Redesigning a nanobody against a LexA family regulator

The nanobody covered a patch of short strands and connecting loops on a LexA family transcriptional regulator from Paracoccaceae, a surface mixing nonpolar and charged side chains. All structures and binding effects here were model predictions and should not be taken for experimental findings.

Target: MKIDIKSALEKRNMSQQQLADAIDVGKGYLSEIVNGKKKPSFDVLVRILEALDADISEIATTRPPIAVPGYAGAGDEVSLVDDYTKGNGMYKIQCPPQISPKGIVAVEIRGDSMEPAYSSGDIVLFSRDTHDGVPTEAIGRKVIAETSDGMIWLKYMKEGTEAGTFSLLSLNPTGRNLHNVHLKWAAPVRFHIPKDLVNKQ

Starting nanobody: QVQLVESGGGLVQAGGSLRLSCAASGSTSSIYRMGWYRQAPGKQRDFLAVITSDGGSNYADSVKGRFTISRDNAKNTAYLQMNSLKVEDTAVYYCAADDSNRRFHWYWGQGTQVTVSS

In silico complex, binder last:
């Protein structure tokens, strides 16, 4: 849990001394809390929130945001469009509480290739740390997958009619399908966020 | 970590050709895919071509037949041969690579300017 009391004080034009007085603690003790050298007790944290008239969400965060490094769009291929080493992506989003942000990749849907299941502006999440190969759980699922030509696709995946092959199908009937292809890996889509529920950070 | 440096950009007349190079350095033994993208002012970065270490390649429809991606694995260098250049090809061209051990962990170069004059 990361605590940012300093910004809350600045927003209220309040000094650390004023807060320390309001919650009946020594300024030295409060200074250590504000500077991250000590964690407040639950009682002290509650008194801080009451004195600031603040919600816990204003001063504490427990979940890092996740970057959206690319999109799935024209031709159904996934395109990465930002420097992932910077960690920002095109933008960042709040990670849904059901999903651990660790090891998750987010992709924005652009266009209509996954209609009716996914609409333009929607976000899909899948695991970055995939094993090589195609897990059995991905069969019959919407997946992110890499074909041997180095392209990454967002598709519905079925077993192919030839041994060791798969078919990658668009959900939109007019979309591109790939039949009986070899995949380097596939990862199931774990979560879908409609665009109106995306919380950009 | 991997660093990518593009070269070979510049000013060229329409109908001309350029060859871009992207040299990778650092922890390069795990590089699997290398690709080329471009970004014109005020536009999103567009995919152009990709090549894998085992020789797979693919192209955006907009450049098929005009652009050719190739790769020298020993030098960890990817090339983009651009022929029949058009004014619409004017953009900053970026090299990208990913790590076979850390999928969706792309590394990007700083970009090289290509300007096609009429």
């Amino acid at each position: 849990m990361k605590i940012d009391i300093k910004s809350a004080l600045e927003k209220r034009n309040m000094s650390q001394q004023q807060l320390a007085d309001a919650i009946d603690v020594g300024k030295g003790y409060l200074s250590e809390i504000v500077n991250g050298k000590k964690k407040p007790s639950f009682d002290v944290l509650v008194r801080i929130l009451e004195a600031l008239d603040a919600d816990i969400s204003e001063i504490a965060t427990t979940r890092p945001p996740i970057a959206v490094p690319g999109y799935a769009g024209a031709g159904d291929e996934v395109s990465l469009v930002d420097d992932y080493t910077k960690g920002n992506g095109m933008y960042k989003i709040q990670c849904p509480p059901q999903i651990s942000p660790k090891g998750i990749v987010a992709v924005e849907i652009r266009g209509d290739s996954m209609e009716p299941a996914y609409s333009s502006g929607d976000i899909v999440l899948f695991s970055r740390d995939t094993h090589d190969g195609v897990p059995t759980e991905a069969i019959g699922r919407k997946v992110i997958a890499e074909t041997s030509d180095g392209m990454i696709w967002l598709k519905y995946m079925k077993e192919g009619t030839e041994a060791g092959t798969f078919s990658l199908l668009s959900l939109n009937p007019t979309g591109r399908n790939l039949h009986n292809v070899h995949l380097k890996w596939a990862a199931p889509v774990r979560f879908h966020i409609p665009k109106d529920l995306v919380n950009k950070q | 970590q991997v660093q990518l440096v593009e070269s070979g950009g510049g000013l060229v007349q329409a109908g001309g050709s350029l060859r871009l190079s992207c040299a990778a350095s650092g922890s390069t033994s795990s590089i699997y895919r290398m690709g080329w993208y471009r970004q014109a002012p005020g536009k999103q970065r567009d995919f152009l071509a990709v090549i894998t270490s085992d020789g797979g390649s693919n192209y955006a429809d907009s450049v098929k037949g005009r652009f050719t991606i190739s790769r020298d694995n020993a030098k960890n260098t990817a090339y983009l041969q651009m022929n029949s250049l058009k004014v619409e090809d004017t953009a900053v061209y970026y090299c990208a690579a990913d790590d076979s051990n850390r999928r969706f962990h792309w590394y990007w170069g700083q970009g090289t300017q290509v300007t096609v004059s009429s």

Numbering ran sequentially along each chain, without an antibody scheme. Each candidate was built from and compared with the reference, the best design so far.

The first candidate was D54->H/W106->Q. In CDR2, D54 had no steady contact, while W106 in CDR3 rested on target L80. The interface was predicted to become weaker, and the reference stayed. No reliable pose emerged to show which mutation mattered.

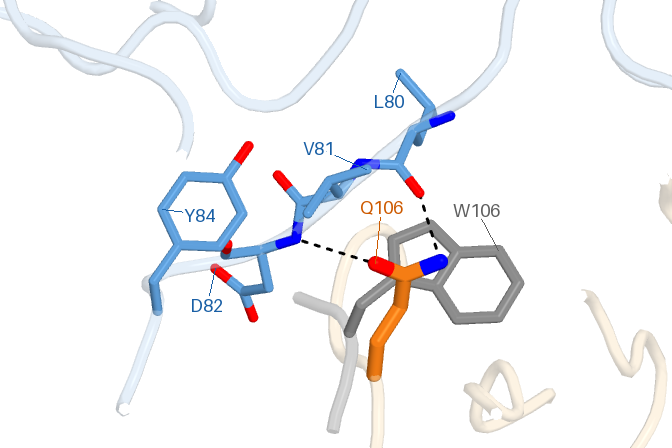
W106->Q near target L80, V81, D82 and Y84, with the old side chain gray, the new one orange and target residues blue. Only one of the repeated predictions is pictured each time, with dashes for its possible hydrogen bonds; the description keeps to bonds found in a majority of the models.

In N58->L/Y107->H, CDR2's N58 had hydrogen-bonded to target D149 and lain against target M151, while CDR3's Y107 touched target T85. The prediction classed the pair as affinity-reducing, and it was dropped. The binding mode was uncertain, though leucine's side chain could not have supplied that hydrogen bond.

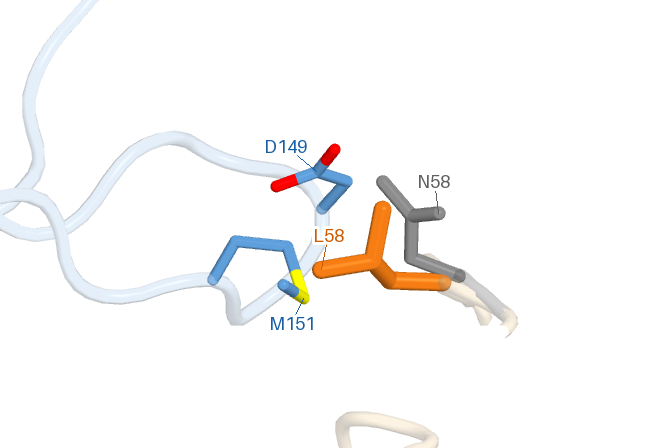
N58->L overlaid on the reference pose, beside target D149 and M151.

R33->N/R103->L replaced two arginines. R33 in CDR1 had hydrogen-bonded to the target's G150 backbone, and R103 in CDR3 had formed a salt bridge with target D132. The computed verdict was a large loss. The model could not place this candidate with confidence, perhaps because shorter, neutral side chains no longer reached those partners.

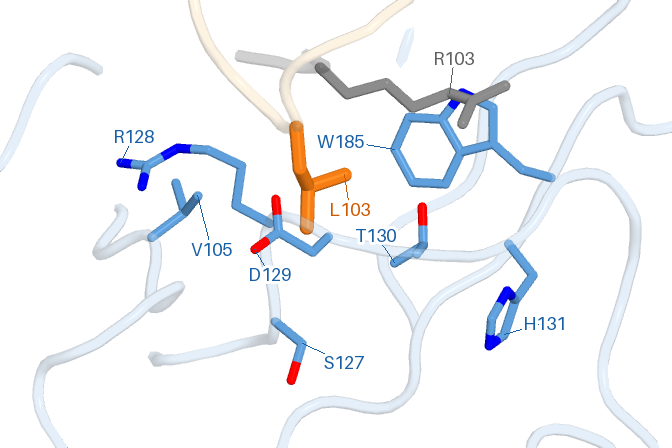
R103->L overlaid on the reference pose, near target R128, T130, H131 and W185.

N58->G/W106->Q again removed the asparagine bonded to target D149 and the tryptophan on target L80. The predicted interface became much stronger, and this candidate became the reference. G58 made a backbone-to-backbone hydrogen bond with target D149, Q106 had no steady contact, and binder Y32 gained hydrogen bonds to target E146 and K184. Having no side chain may have let G58 approach more closely. Since W106->Q had also appeared in a losing pair, glycine was the likelier contributor, though it was never tested alone.

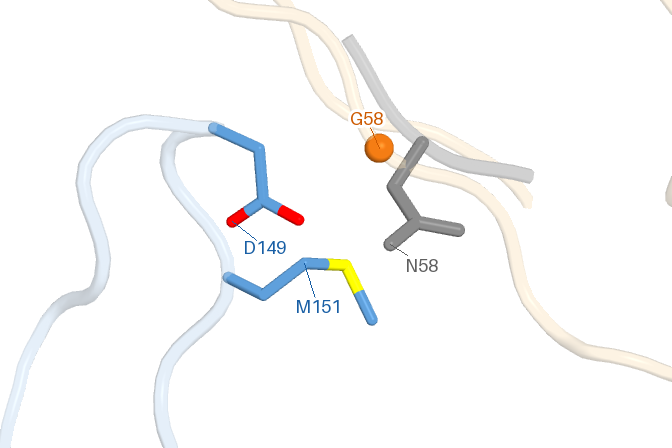
N58->G beside target D149 and M151.

Next came Y32->R/T52->V. Y32 in CDR1 held those bonds to target E146 and K184, while T52 in CDR2 only grazed the same area. The pair was classed as affinity-enhancing in the model and became the reference. R32 formed a salt bridge with target E146, and V52 remained a light contact. The charge pairing plausibly outweighed both R32's closeness to the positive target K184 and the loss of binder D54's salt bridge to that lysine.

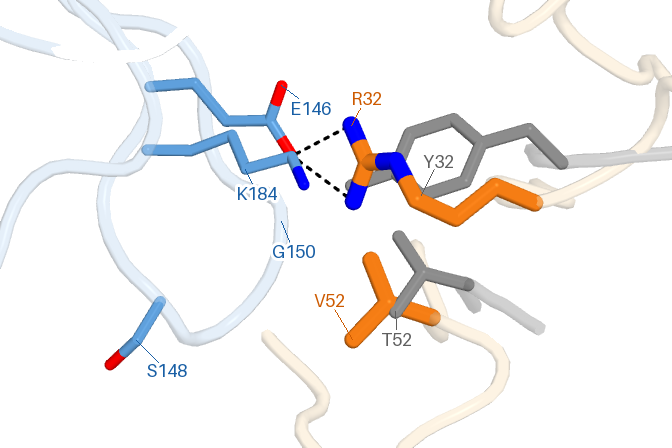
Y32->R/T52->V near target E146, S148, G150 and K184.

R33->G/Y59->N/R103->E touched all three CDRs. R33 had bonded to the target's G150 backbone, Y59 had brushed target M151, and R103 had paired with target D132 and bonded to the backbone of target T130 and H131. The verdict was a large predicted loss, with no dependable pose. Glycine removed R33's bonding group, and glutamate may have been repelled by target D132.

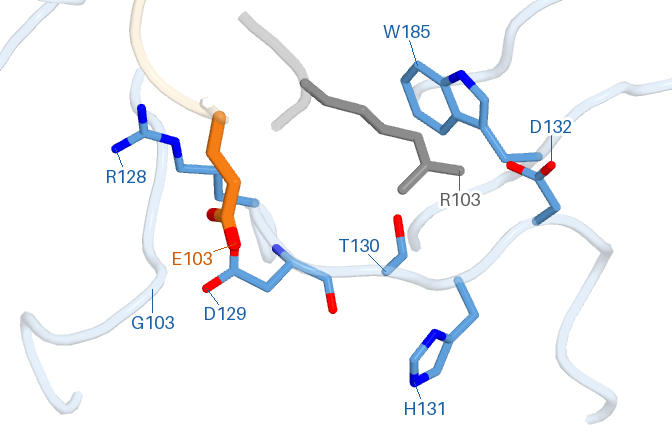
R103->E overlaid on the reference pose, near target R128, T130, H131, D132 and W185.

In G56->N/R103->P/H105->F, CDR2's G56 had skimmed target S148 and D149, R103 held its polar network, and CDR3's H105 lay on target T85. The interface was predicted to become stronger, so all three were carried forward. N56 settled against target D149, P103 sat on target L80 and W185, and F105 made backbone hydrogen bonds with target L80 and D82. Framework Y37 also gained a hydrogen bond to target S79. Proline restricts backbone motion and may have shaped CDR3 for this pairing, although the credit belonged to the trio. The salt bridge to target D132 had proved dispensable here.

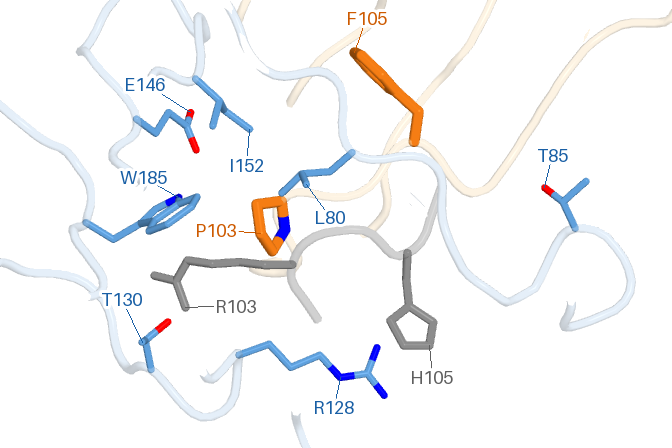
R103->P/H105->F near target L80, T85, R128 and W185.

R32->D/P103->F/F104->H altered the salt bridge to target E146, the proline on target L80 and W185, and CDR3's F104, which nestled among target P69, L80, D82, V105 and R128. The prediction was strongly affinity-reducing, and the pose was unresolved. Aspartate facing glutamate, a bulky ring replacing proline, and a more polar residue at 104 were all plausible causes.

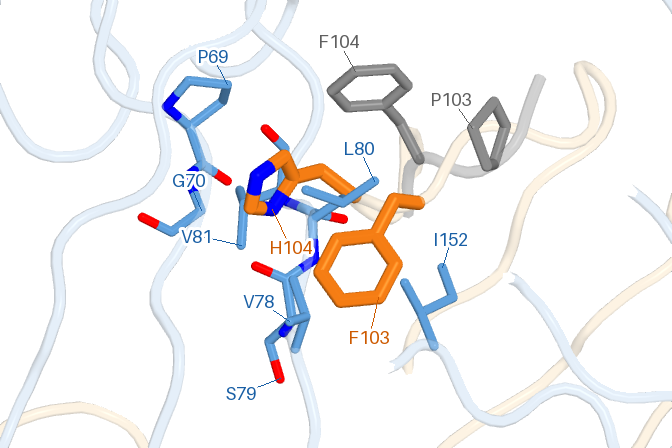
P103->F/F104->H overlaid on the reference pose, near target P69, S79, L80 and V81.

N56->D/Y59->F made small changes in CDR2, where N56 leaned on target D149 and Y59 scarcely reached target M151. The computed verdict was a large loss. The pose shifted, neither new residue held a steady contact, and binder Y37 lost its bond to target S79. Repulsion from target D149 was a possible cause, but the milder result for another acidic substitution could not be assumed to transfer between sites.

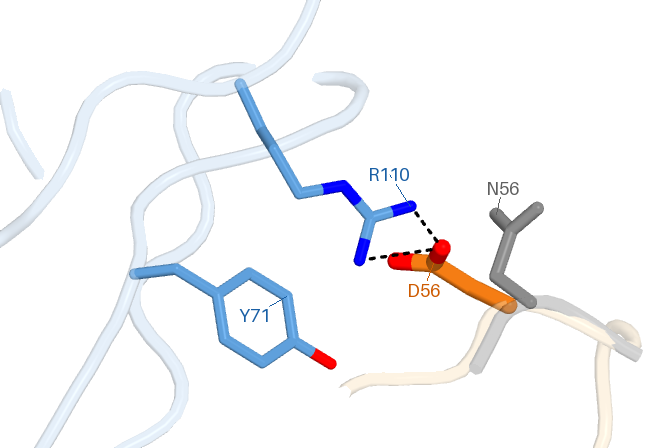
N56->D near target Y71 and R110, with the reference overlaid on the candidate's pose.

G58->L/P103->L put leucines at two sites. G58 by now only lightly touched target D149 and M151, while P103 lay on target L80 and W185. The modelled interface became much weaker, with no trustworthy pose. Leucine may have crowded position 58 or loosened the CDR3 shape set by proline.

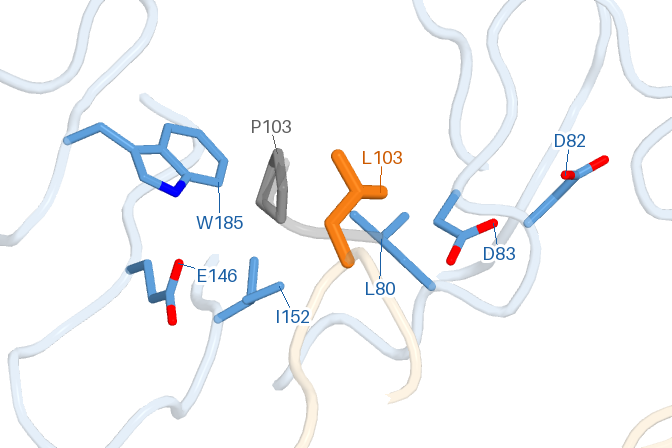
P103->L near target L80, D82 and W185.

R32->F/G58->A changed the arginine paired with target E146 and the glycine beside target D149. It was predicted to be strongly affinity-reducing. The nanobody adopted another pose, with F32 lacking steady contact and A58 against target Y71. Losing the salt bridge or adding even a methyl group at 58 could have unsettled the original fit.

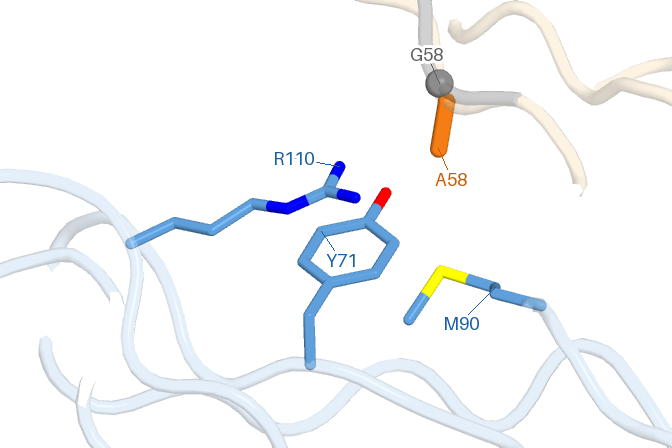
G58->A near target Y71, M90 and R110, with the reference overlaid on the candidate's pose.

In R33->F/S57->T, R33 had bonded to the target's G150 backbone, and CDR2's S57 had just brushed target D149. The verdict was a large predicted loss, without a credible pose. Like asparagine and glycine before it, phenylalanine lacked arginine's long reach to a backbone oxygen, a possible common cause.

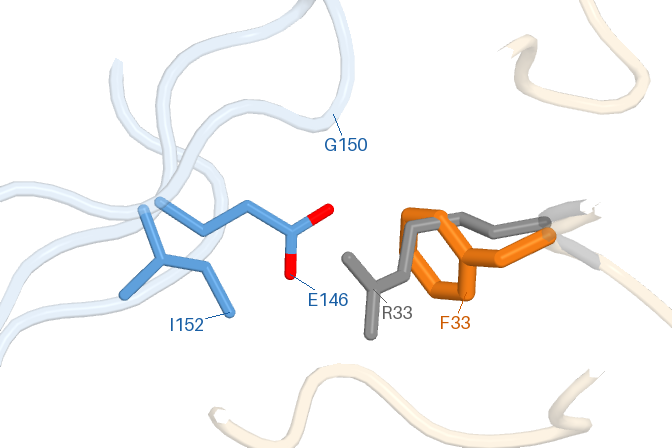
R33->F overlaid on the reference pose, near target E146, G150 and I152.

R102->H/P103->R/F105->G rewrote CDR3. R102 had formed a salt bridge with target D82, P103 had covered target L80 and W185, and F105 had paired with the target backbone. The interface was predicted to become much weaker. In a different pose, H102 bonded to target E146 and G150, while R103 and G105 made no steady contact. Trading proline and phenylalanine for flexible residues may have undone the backbone pairing.

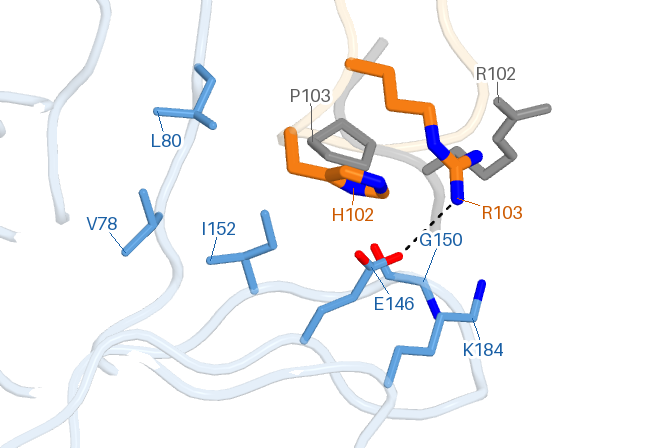
R102->H/P103->R near target L80, E146, G150 and I152, with the reference overlaid on the candidate's pose.

Y59->W/P103->G enlarged the residue grazing target M151 and removed the ring on target L80 and W185. The model classed it as strongly affinity-reducing. The pose changed, leaving W59 faintly touching target M90 and R110, and G103 faintly touching target L80 and V81. Extra loop flexibility was again a plausible explanation, as was tryptophan's bulk.

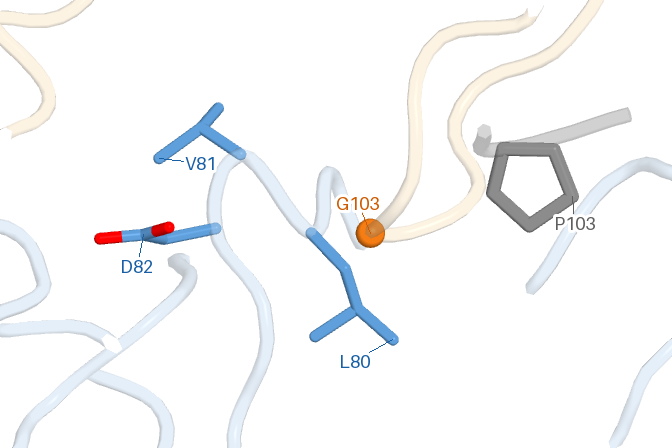
P103->G near target L80, V81 and D82, with the reference overlaid on the candidate's pose.

In V50->H/F105->Y, CDR2's V50 had rested on target G150 and M151, and F105 had bonded through its backbone to target L80 and D82. The computed verdict was a large loss, and the placement was uncertain. Tyrosine could in principle keep those bonds, so the larger, polar histidine was the more obvious suspect.

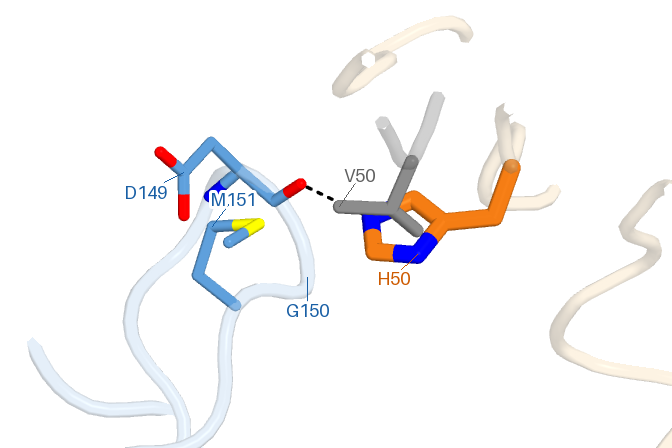
V50->H beside target D149, G150 and M151.

N56->G/Q106->D changed the asparagine on target D149 and the glutamine now lying against target D82. The predicted interface became neither stronger nor weaker, and the reference stayed. G56 merely skimmed target S148 and D149. D106 formed a salt bridge with target K86 but sat near the negative target D82, effects that may have cancelled.

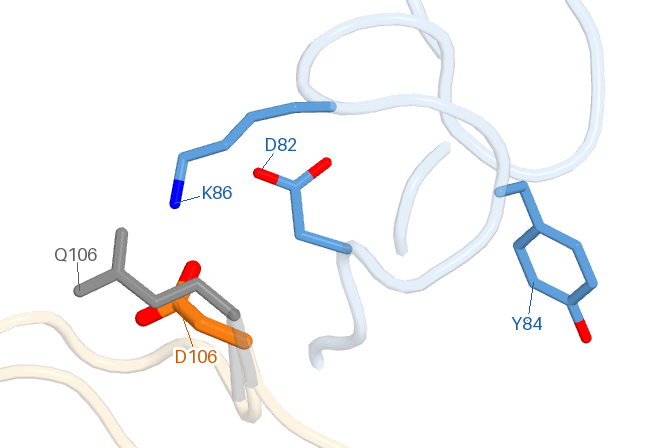
Q106->D near target D82, Y84 and K86.

The best design carried Y32->R/T52->V/G56->N/N58->G/R103->P/H105->F/W106->Q. It was predicted to bind far better than the start, with a confidently modelled interface.

Final nanobody: QVQLVESGGGLVQAGGSLRLSCAASGSTSSIRRMGWYRQAPGKQRDFLAVIVSDGNSGYADSVKGRFTISRDNAKNTAYLQMNSLKVEDTAVYYCAADDSNRPFFQYWGQGTQVTVSS

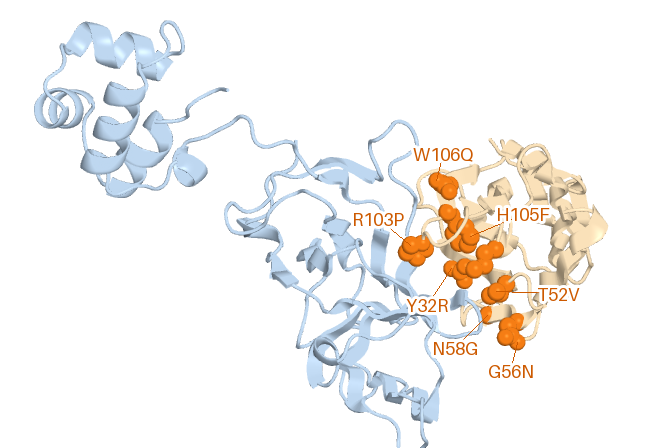
The final complex, with the target pale blue, the binder pale orange and side chains that differ from the start as orange spheres.

The predictions favored a binder that held two parts of this target. Around target L80 and D82, they favored a positive side chain at binder position 102, proline at 103, a nonpolar ring at 104, and phenylalanine at 105 with its backbone paired to the target. Along target E146 to M151, they favored arginines at binder positions 32 and 33, a compact nonpolar residue at 50, and glycine at 58. The framework contributed too, with Y37, Q44 and D61 meeting target S79, R110 and R176, respectively.

Binder positions 56 and 106 looked more forgiving, though an acid at 56, beside target D149, was suspect. The predictions also argued against replacing the binder's R32, R33 or P103, or adding bulk at 50 or 58. Every candidate combined mutations, so these preferences remained inferences about individual positions.